# Reading an antibody interface against a SinR family protein, one substitution at a time

The target is a SinR family protein from Bacteroidota, and the sequence here may be just one domain of it. The binder is an antibody Fv, a heavy and a light variable domain. Both the structures and the outcomes below come from a prediction model, not from measurement, and real binding may differ. Numbering is sequential along each chain shown.

Target: MKRAYIISYDLNSAGQNYEDVLKVIKEHDGWARLGGSAYIVISKKSAIEIRDSLMEVTDSNDQIFVGTVKAPSAWFGLGDEVSDWLKKNLD

Starting design: VH: EVQLQQSGAELVRPGASVKLSCTTSGFTNDYLIIHWVKQRPEQGLEWIGRLLAINGKTKYDPKFQGKATITVDTSSNTAYLHLSSLTSEDTAVYYCDGRYINGVPSYWGPGTSVTVSS VL: DIVMTQSPSSLTVTTGEKVTMTCKSSQSLSLSGESVYYLTWYQQKPGQSPKLLIYWASKRHSGVPDRFTGSGSGTDFTLSISGVQAEDLAVYYCQNKYRQIYTFGAGTKLELK

Predicted starting complex, target first:
């Protein structure tokens, strides 16, 4: 069963993990960037599984949040491409 | 079904190097974690290290740094354990263990016996 | 940095008895956000590769009989076998995960009379 999740992270010590975090995020069935350190993903995995995959490529002092996202949702300033994606993929 | 196949037994001389292989099949995504584990005769399990298939990066137990190197050839789905400067202390069975996220599920290979003998 | 201490080193029991063995870590293994302990139990029968038995301290892997129960929190973890059977002859290892480093305990050998 696929669900939409918001992923928010803060990489405190080194930019070296940034590319690895993006690789993990982009392995999901769908994704959209919300900001510098926030994404929505569509995934069959649980929130715990998604968090744990991110923890494998981040440091112990980084922060990670993963939560389910459902309609109704609201946003501003994301641009047309992301907005169209969100309208299509969020219930 | 998920399967791990490991290379055959090795008989090697002290000071030599050996490269053990672990070929995986049946895994359904790129977030595969390959672990290597050592077990000396009649002794317990020792974690050597692991490799993340998604980025090729490794982590090792400090006591195996300089002794062990884990690599992967993604084109053949084969992970390798290279052991250098072999001594009698390296005589052991070496297991590969394939895991998904969280280390669950965990699938073990049959082991490769390495004997270091003059 | 994590030390895993298993006790006892060996046990001798008869079939049908309850067996309890422990695994103690030198530091707490919990993660914030959920009460998940990355403590895993493996079973290794003579001449065989290890097999996953219990993960997250208490979750049985698919196909593991109900007689195997994992419990514990913080630093102290327990594997119990209710009604031990002949096929349970094995060495049992705990393993922790902390900051991408994994550590095995020394094992508890289960012997049957």
């Amino acid at each position: 069963m696929k669900r939409a999740y918001i992923i928010s992270y803060d990489l405190n010590s080194a930019g070296q993990n940034y590319e690895d975090v993006l690789k993990v995020i982009k392995e999901h069935d769908g994704w959209a960037r919300l900001g510098g350190s926030a994404y929505i993903v569509i995934s069959k995995k649980s929130a715990i599984e998604i968090r744990d995959s991110l923890m494998e490529v981040t440091d112990s002092n980084d922060q990670i949040f993963v939560g389910t996202v459902k309609a109704p949702s609201a946003w501003f300033g994301l641009g047309d491409e992301v907005s169209d994606w969100l309208k299509k993929n969020l219930d | 079904e998920v399967q791990l196949q490991q290379s055959g037994a090795e008989l090697v001389r002290p000071g030599a190097s050996v490269k053990l292989s672990c070929t995986t099949s049946g895994f359904t995504n790129d977030y595969l974690i390959i672990h290597w584990v050592k077990q000396r005769p009649e002794q317990g399990l020792e974690w050597i290290g692991r490799l993340l298939a998604i980025n090729g990066k490794t982590k090792y137990d400090p006591k195996f740094q300089g002794k062990a190197t884990i690599t992967v050839d993604t084109s053949s789905n084969t992970a390798y354990l290279h052991l250098s400067s072999l001594t009698s202390e390296d005589t052991a069975v070496y297991y590969c263990d394939g895991r998904y996220i969280n280390g669950v599920p965990s699938y073990w290979g049959p082991g490769t016996s390495v004997t270091v003998s003059s | 940095d994590i030390v895993m201490t298993q006790s006892p080193s060996s046990l001798t029991v008869t079939t049908g008895e309850k067996v309890t063995m422990t695994c103690k870590s030198s530091q707490s293994l919990s993660l914030s956000g959920e009460s998940v302990y990355y403590l895993t139990w493996y079973q290794q029968k003579p001449g065989q590769s290890p097999k996953l038995l219990i993960y997250w301290a208490s979750k049985r892997h698919s196909g593991v009989p109900d007689r195997f129960t994992g419990s514990g929190s913080g630093t102290d973890f327990t594997l119990s076998i209710s009604g031990v059977q002949a096929e349970d002859l094995a060495v049992y290892y705990c393993q922790n995960k902390y900051r991408q480093i994994y550590t095995f305990g020394a094992g508890t050998k289960l012997e049957l009379k």

The antibody sits on a largely helical surface. One stretch carries target D20, K23, V24 and E27, and another runs from I48 to V57. At the center is target E56, an acid. Heavy R50 and light K97 both form salt bridges to it, while heavy I33 and L52 pack on it. To one side, heavy N55 hydrogen-bonds to target D20 and heavy I54 packs on K23. To the other, the light chain covers I48 with E34 and W56, M55 with L31, and D52 with Y38, which also hydrogen-bonds to R51 and D52. Heavy I101 packs on S53.

## 1. Heavy D30H + heavy K57P

Changing D30 in CDR-H1 to histidine and K57 in CDR-H2 to proline is disfavored by the calculation, and the running best remains the starting design. Neither original residue has a steady contact with the target, so lost contacts don't explain the result. The model also gives no reliable placement for the new side chains. All one can say is that the pair is predicted to weaken binding, without knowing which member matters more.

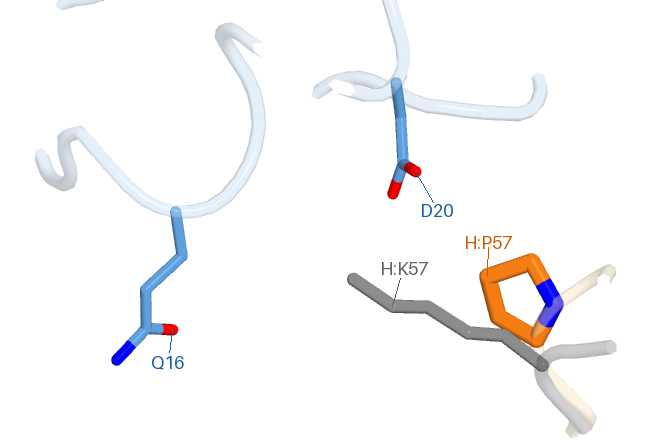
Heavy K57P laid onto the earlier design's pose, near target Q16 and D20, with the old side chain gray, the new one orange and the target's residues blue. These views use one predicted model apiece and draw its polar contacts as dashes; the text counts only contacts that most of the models share.

## 2. Heavy N102T

This single CDR-H3 substitution, asparagine to threonine, leaves predicted binding about where it was, so it is not carried forward. Heavy N102 makes only slight contact with target E49. T102 instead brushes V24, E27, H28, K45 and S53, none of them firmly. Swapping one small polar side chain for another at the edge of the contact probably changes little here.

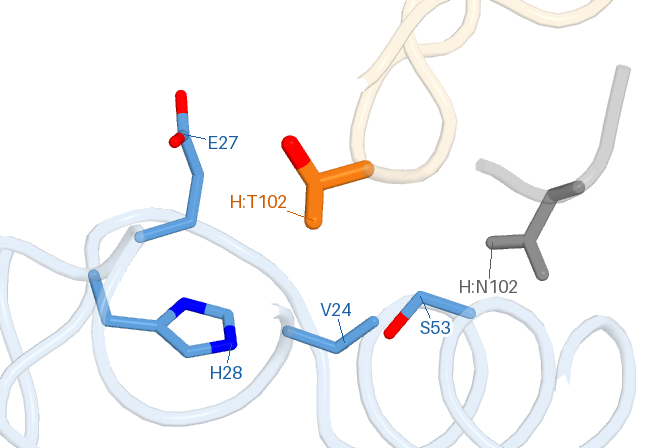
Heavy N102T, with the old binder laid onto the new pose, near target V24, E27, H28 and S53.

## 3. Heavy Y31Q + heavy L52F + heavy I101V + light S32D

Together, these four substitutions are predicted to weaken binding, and the running best stands. Two of the originals do clear work: heavy L52 packs on target E56 and heavy I101 on S53. Heavy Y31 and light S32 only graze V24 and R51. The variant's pose is too uncertain to read new contacts from. Valine is smaller than isoleucine, so position 101 may fill its space less well, but the set can't be split into individual effects.

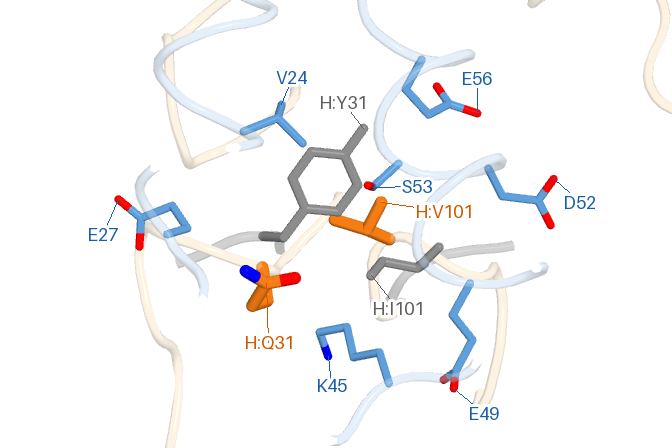
Heavy Y31Q and I101V laid onto the earlier design's pose, near target V24, E27, K45, E49, D52, S53 and E56.

## 4. Heavy L52W + light K97L

The calculation disfavors this pair, a larger aromatic in CDR-H2 and a leucine in CDR-L3, so neither is kept. Both original residues meet target E56, heavy L52 by packing and light K97 through a salt bridge. Leucine has no charge to offer that acid, which may account for part of the loss. The new arrangement isn't predicted with confidence, and tryptophan's share remains unknown.

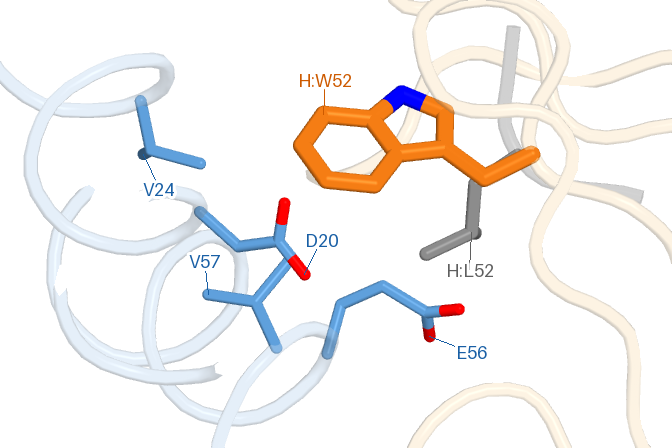
Heavy L52W near target D20, V24, E56 and V57.

## 5. Heavy N29E + heavy I33T

With glutamate at 29 and threonine at 33, both in CDR-H1, binding is predicted to weaken, and the running best is unchanged. Heavy N29 has no steady partner, whereas I33 packs on target E56. Threonine is smaller and more polar than isoleucine, so poorer packing is a reasonable inference. The model doesn't settle the new pose, though, and N29E could also contribute.

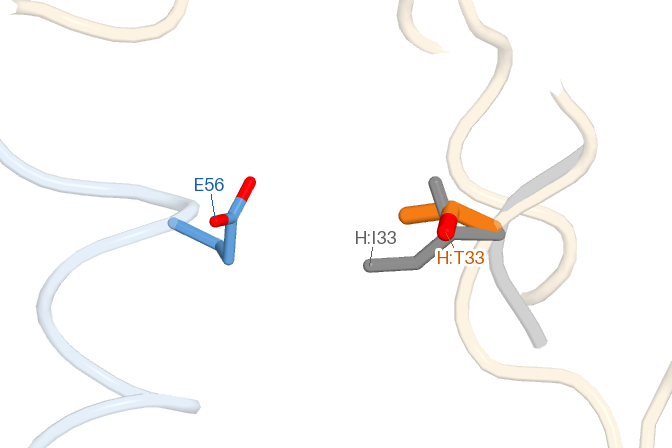
Heavy I33T laid onto the earlier design's pose, near target E56.

## 6. Heavy R50F

Replacing this CDR-H2 arginine with phenylalanine is disfavored by the calculation, and R50 stays. Because the substitution is made alone, the result belongs to this position. Heavy R50 forms a salt bridge with target E56, and phenylalanine, being uncharged, cannot. That lost charge pairing is the likeliest reason, even though the variant's own contacts are not reliably predicted.

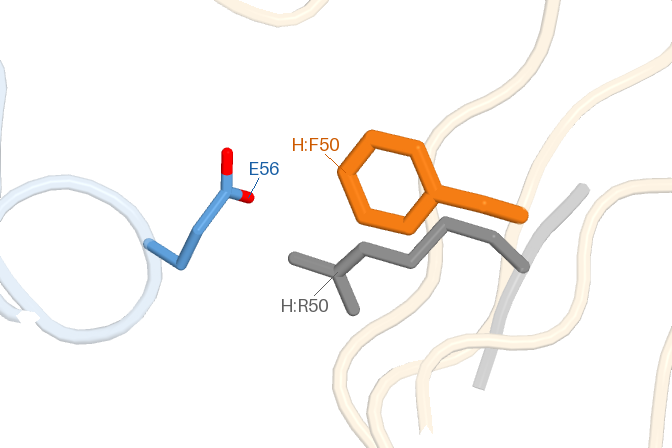
Heavy R50F near target E56.

## 7. Heavy Y31W + heavy I33F + heavy L52S + light Y38N

This set of four is predicted to bind less well than the running best, and none of it is carried forward. Heavy I33 and L52 both pack on target E56, and light Y38 packs on D52 while hydrogen-bonding to R51 and D52. Heavy Y31 is marginal, with a slight touch on V24. Three working residues change at once, so no single one can be blamed. Serine at 52 is much smaller than leucine, and some packing is probably lost there, but the uncertain pose can't confirm it.

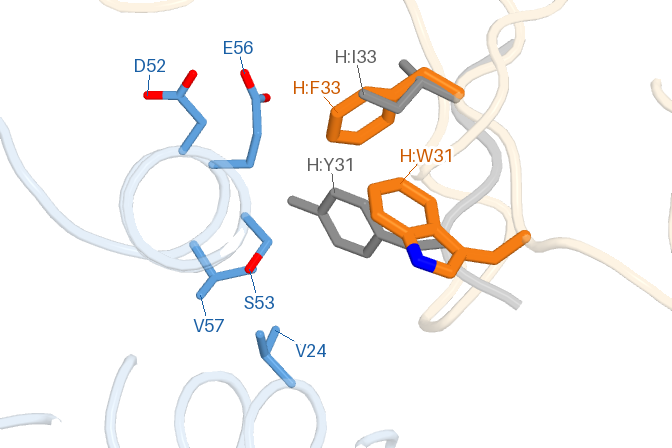
Heavy Y31W and I33F laid onto the earlier design's pose, near target V24, D52, S53, E56 and V57.

## 8. Light S32K + light E34F

Both substitutions fall in CDR-L1, and the calculation disfavors the pair, leaving the running best in place. Light E34 packs on target I48, and light S32 lightly touches R51. Phenylalanine might look like a natural match for an isoleucine, yet the prediction doesn't reward it in this pairing. Lysine at 32 adds a positive charge near target R51, which may be unwelcome. The new contacts can't be read with confidence.

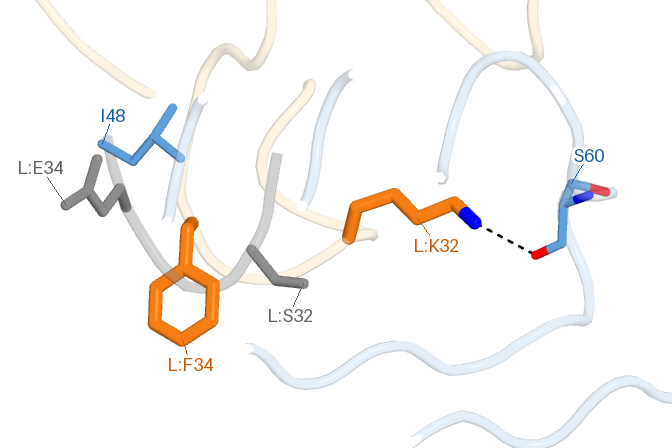
Light E34F and S32K near target I48 and S60.

## 9. Heavy Y31R + heavy I33A + heavy I54L + light E34Y

Another group of four, and another predicted weakening, so the starting design is still the running best. The originals include heavy I33 packed on target E56, heavy I54 on K23 and light E34 on I48, with Y31 near V24. Alanine at 33 is much smaller than isoleucine and probably leaves E56 less well covered. The model offers no dependable pose for the variant, and the separate effects stay tangled.

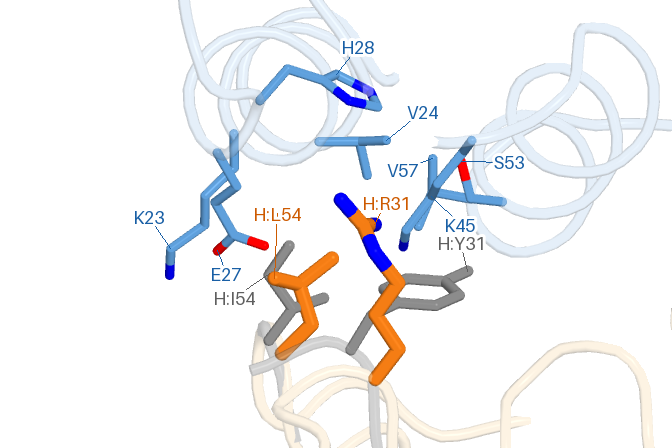
Heavy Y31R and I54L near target K23, V24, E27, H28, K45, S53 and V57.

## 10. Heavy N55D + light R99G

Aspartate in CDR-H2 together with glycine in CDR-L3 is predicted to strengthen binding, and the pair becomes the running best. The contact at 55 looks worse on paper: N55's hydrogen bond to target D20 gives way to two like charges close together, though packing remains. Light R99 only grazes S60, and G99 has no steady contact. Elsewhere, heavy R99 gains a salt bridge with E56 as heavy R50 loses its own, heavy I54 packs on D20, and the backbone of heavy N102 hydrogen-bonds to K45. Heavy L52 and light E34 lose their packing on E56 and I48. The gain may come from this rearrangement rather than from the aspartate.

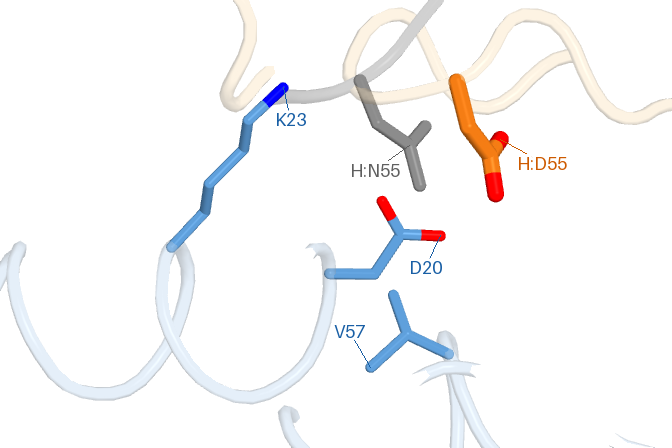
Heavy N55D near target D20, K23 and V57.

## 11. Heavy D30N + heavy L52E

This pair is strongly disfavored by the calculation, far below the running best, and is dropped. Heavy D30 has no steady contact. Heavy L52 now only lightly touches target E56 and V57. Glutamate there would bring a negative charge near the acid E56, so repulsion is a plausible cause. The predicted pose is not reliable enough to show it.

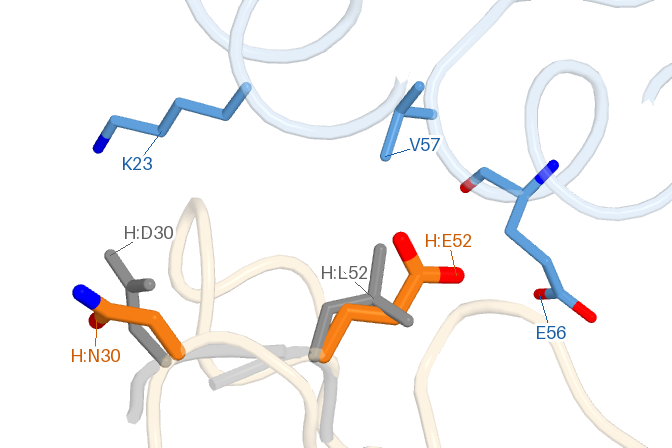
Heavy L52E and D30N laid onto the earlier design's pose, near target K23, E56 and V57.

## 12. Heavy Y31L + light Y98L

Two tyrosines become leucines, one in CDR-H1 and one in CDR-L3, and the calculation favors the change. The new running best carries both, along with heavy D55 and light G99. Heavy Y31 had been hydrogen-bonding to the backbone of target K23 and packing on K23 and E27; L31 keeps only the packing on E27. Light 98 has no steady contact before or after. Heavy D55 gains packing on Q16, while light W56 loses I48. These contacts don't explain the improvement, and the pair doesn't show which substitution brings it.

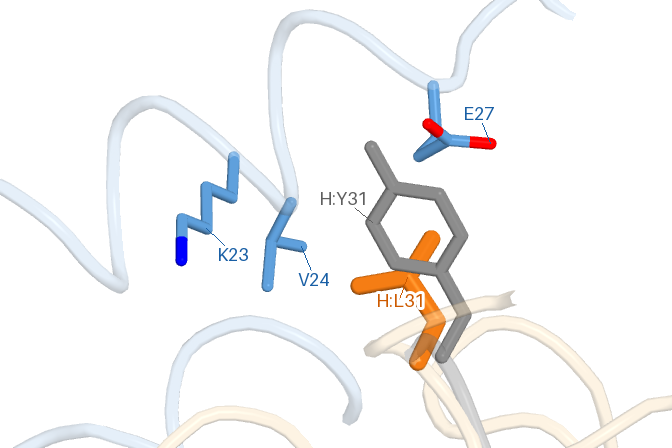
Heavy Y31L near target K23, V24 and E27.

## 13. Heavy D55N

Returning CDR-H2 position 55 to asparagine, alone, is predicted to strengthen binding. It becomes the running best, with heavy L31, light L98 and light G99 retained. D55 packs on target Q16 and D20 but sets its negative charge close to D20's. N55 is neutral and hydrogen-bonds to D20 instead, so relief of repulsion is the likely reason. Heavy R50 also regains its salt bridge with E56, and heavy N29 packs on E27. The result suggests that aspartate was not the source of the gain in trial 10.

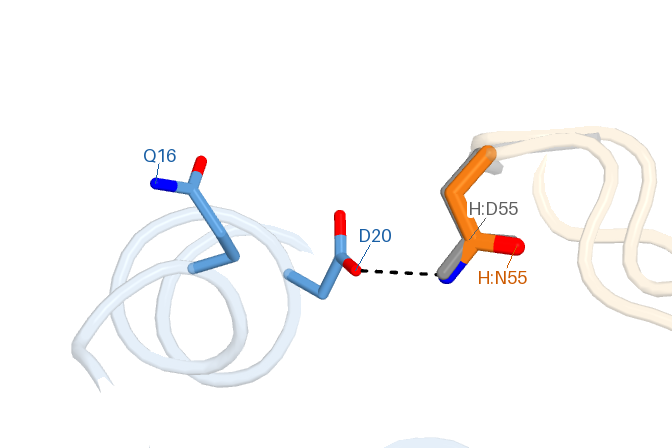
Heavy D55N near target Q16 and D20.

## 14. Heavy N29S + heavy D30N + heavy L31S + heavy N102T

Three CDR-H1 substitutions and one in CDR-H3 are together favored by the calculation, and all four enter the running best. S29 keeps the hydrogen bond to target E27 that N29 made, without its packing. S31 gives up L31's packing on K23 but adds a hydrogen bond to E27 while still packing there. T102 packs on E27, H28 and S53, replacing a backbone hydrogen bond from N102 to K45. Position 30 has no steady contact either way. The backbone of heavy I54 now hydrogen-bonds to K23, while heavy K57 loses a hydrogen bond to N17 and I101 its packing on S53. Small polar side chains probably suit the charged E27, but credit belongs to the group.

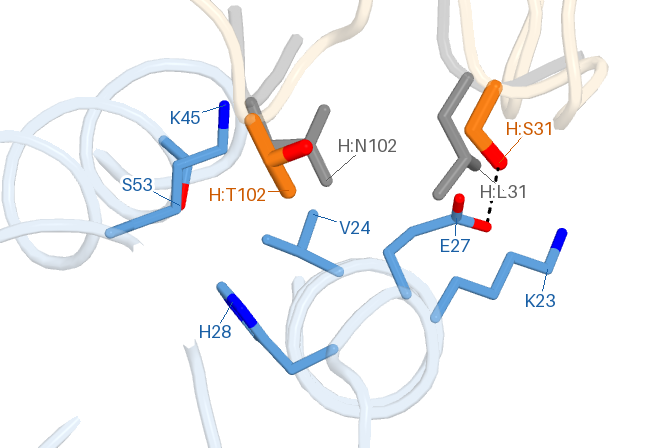
Heavy N102T and L31S near target K23, V24, E27, H28, K45 and S53.

## 15. Heavy S29T + heavy S31L + heavy V104K + light Q100Y

The calculation disfavors this combination, and the running best holds. Heavy T29 has no steady contact where S29 hydrogen-bonds to target E27, and L31 packs on E27 without S31's hydrogen bond. Leucine's nonpolar side chain can't replace that bond, a likely part of the loss. Heavy V104, which slightly touches E49, becomes a lysine with no steady contact, and light 100 has none before or after. The I54 backbone bond to K23 and T102's packing on H28 also disappear.

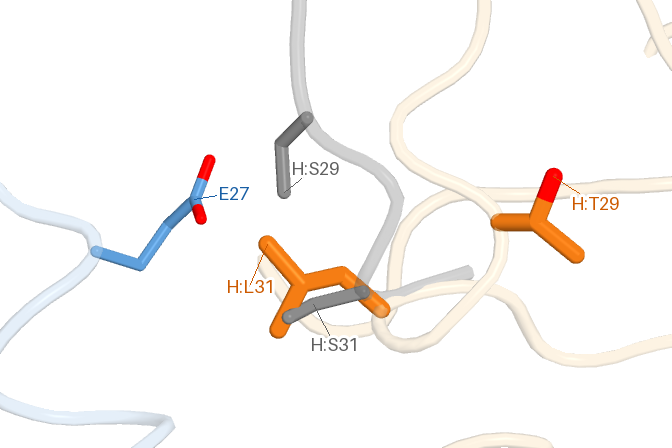
Heavy S31L and S29T near target E27.

## 16. Heavy S29N + heavy I54K + heavy I101V + light Y38P

Here binding is predicted to weaken by a large margin, and nothing is carried forward. The whole pose shifts. Light Y38 hydrogen-bonds to target D52 and packs on it; P38 scarcely reaches it. Proline has neither tyrosine's ring nor its hydroxyl, which may explain part of the drop. Heavy N29 swaps S29's bond to E27 for a backbone bond to K23. K54 packs on K23 but loses I54's packing on D20 and its backbone bond to K23. V101 still packs on V24 and E56, and adds S53. Heavy N55 loses its packing on D20, and T102 its packing on E27. Some new contacts form, including a hydrogen bond from heavy R50 to the backbone of E56, but they don't rescue the prediction.

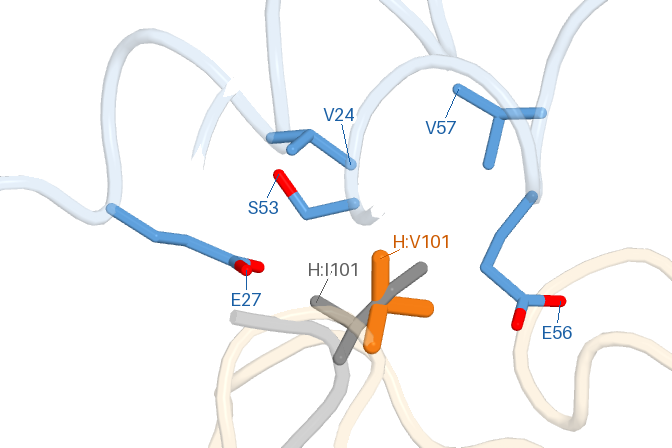
Heavy I101V near target V24, E27, S53, E56 and V57.

## 17. Heavy I54Q + heavy G103D

Glutamine in CDR-H2 with aspartate in CDR-H3 is disfavored by the calculation, so the running best is kept. The contacts alone would suggest otherwise. Q54 hydrogen-bonds to the backbone of target D20, keeps the backbone bond to K23 and packs on K23. D103 forms a salt bridge with K45, and heavy K57 gains one with D20. Against that, I54's packing on D20 goes, as does T102's packing on H28 and S53. The contacts don't settle why the balance is unfavorable.

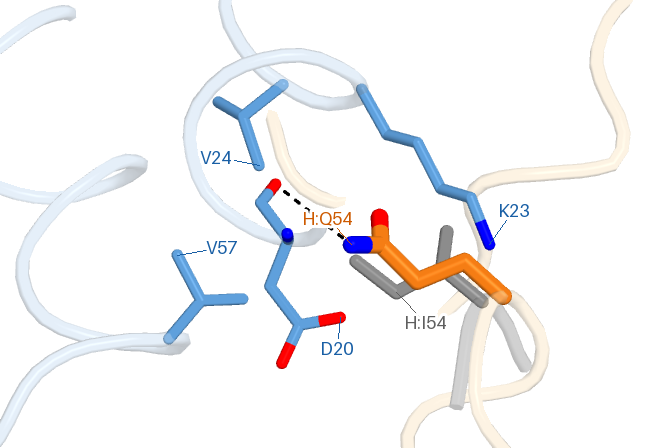
Heavy I54Q near target D20, K23, V24 and V57.

## The best design and what this target wants

The best design is the one from trial 14, predicted to bind far more strongly than the start. It differs by heavy N29S, D30N, Y31S and N102T, and light Y98L and R99G.

Final design: VH: EVQLQQSGAELVRPGASVKLSCTTSGFTSNSLIIHWVKQRPEQGLEWIGRLLAINGKTKYDPKFQGKATITVDTSSNTAYLHLSSLTSEDTAVYYCDGRYITGVPSYWGPGTSVTVSS VL: DIVMTQSPSSLTVTTGEKVTMTCKSSQSLSLSGESVYYLTWYQQKPGQSPKLLIYWASKRHSGVPDRFTGSGSGTDFTLSISGVQAEDLAVYYCQNKLGQIYTFGAGTKLELK

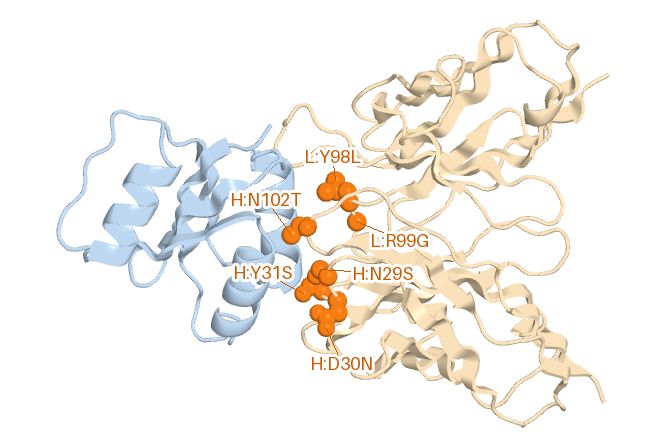
The whole final complex, target pale blue and binder pale orange, with side chains that differ from the start shown as orange spheres.

The predictions favor positive charge opposite target E56. Heavy R50 and R99 both form salt bridges to it in the final model, and R50F, tried alone, is disfavored. Beside them, heavy 33 seems to want isoleucine: threonine, phenylalanine and alanine all appear in disfavored sets, though never alone. Heavy 52 likewise does poorly as phenylalanine, tryptophan, serine or glutamate, always in company, and the glutamate set falls furthest.

Near target D20, a neutral hydrogen-bonding side chain is the best-supported choice. Heavy N55 beats aspartate in a direct comparison. Next to it, isoleucine at 54 outlasts leucine, lysine and glutamine, again only in mixed sets.

Around target E27, small polar residues look suitable: serine at heavy 29 and 31, with threonine at 102. The evidence is for the group, since N102T alone changes nothing in the starting design.

On the light chain, the predictions favor keeping Y38 on target D52 and E34, which ends in a salt bridge with R51, while L31, V36 and W56 cover M55, I48 and E49. Substitutions at 34 and 38 appear only in disfavored sets. Light L98 and G99 arrive in favored pairs, but their own effects are not isolated.

What to avoid, on these predictions, is negative charge facing D20 or E56, and loss of the arginine at heavy 50. Trial 17 adds a caution: extra hydrogen bonds and salt bridges don't guarantee a better predicted binder.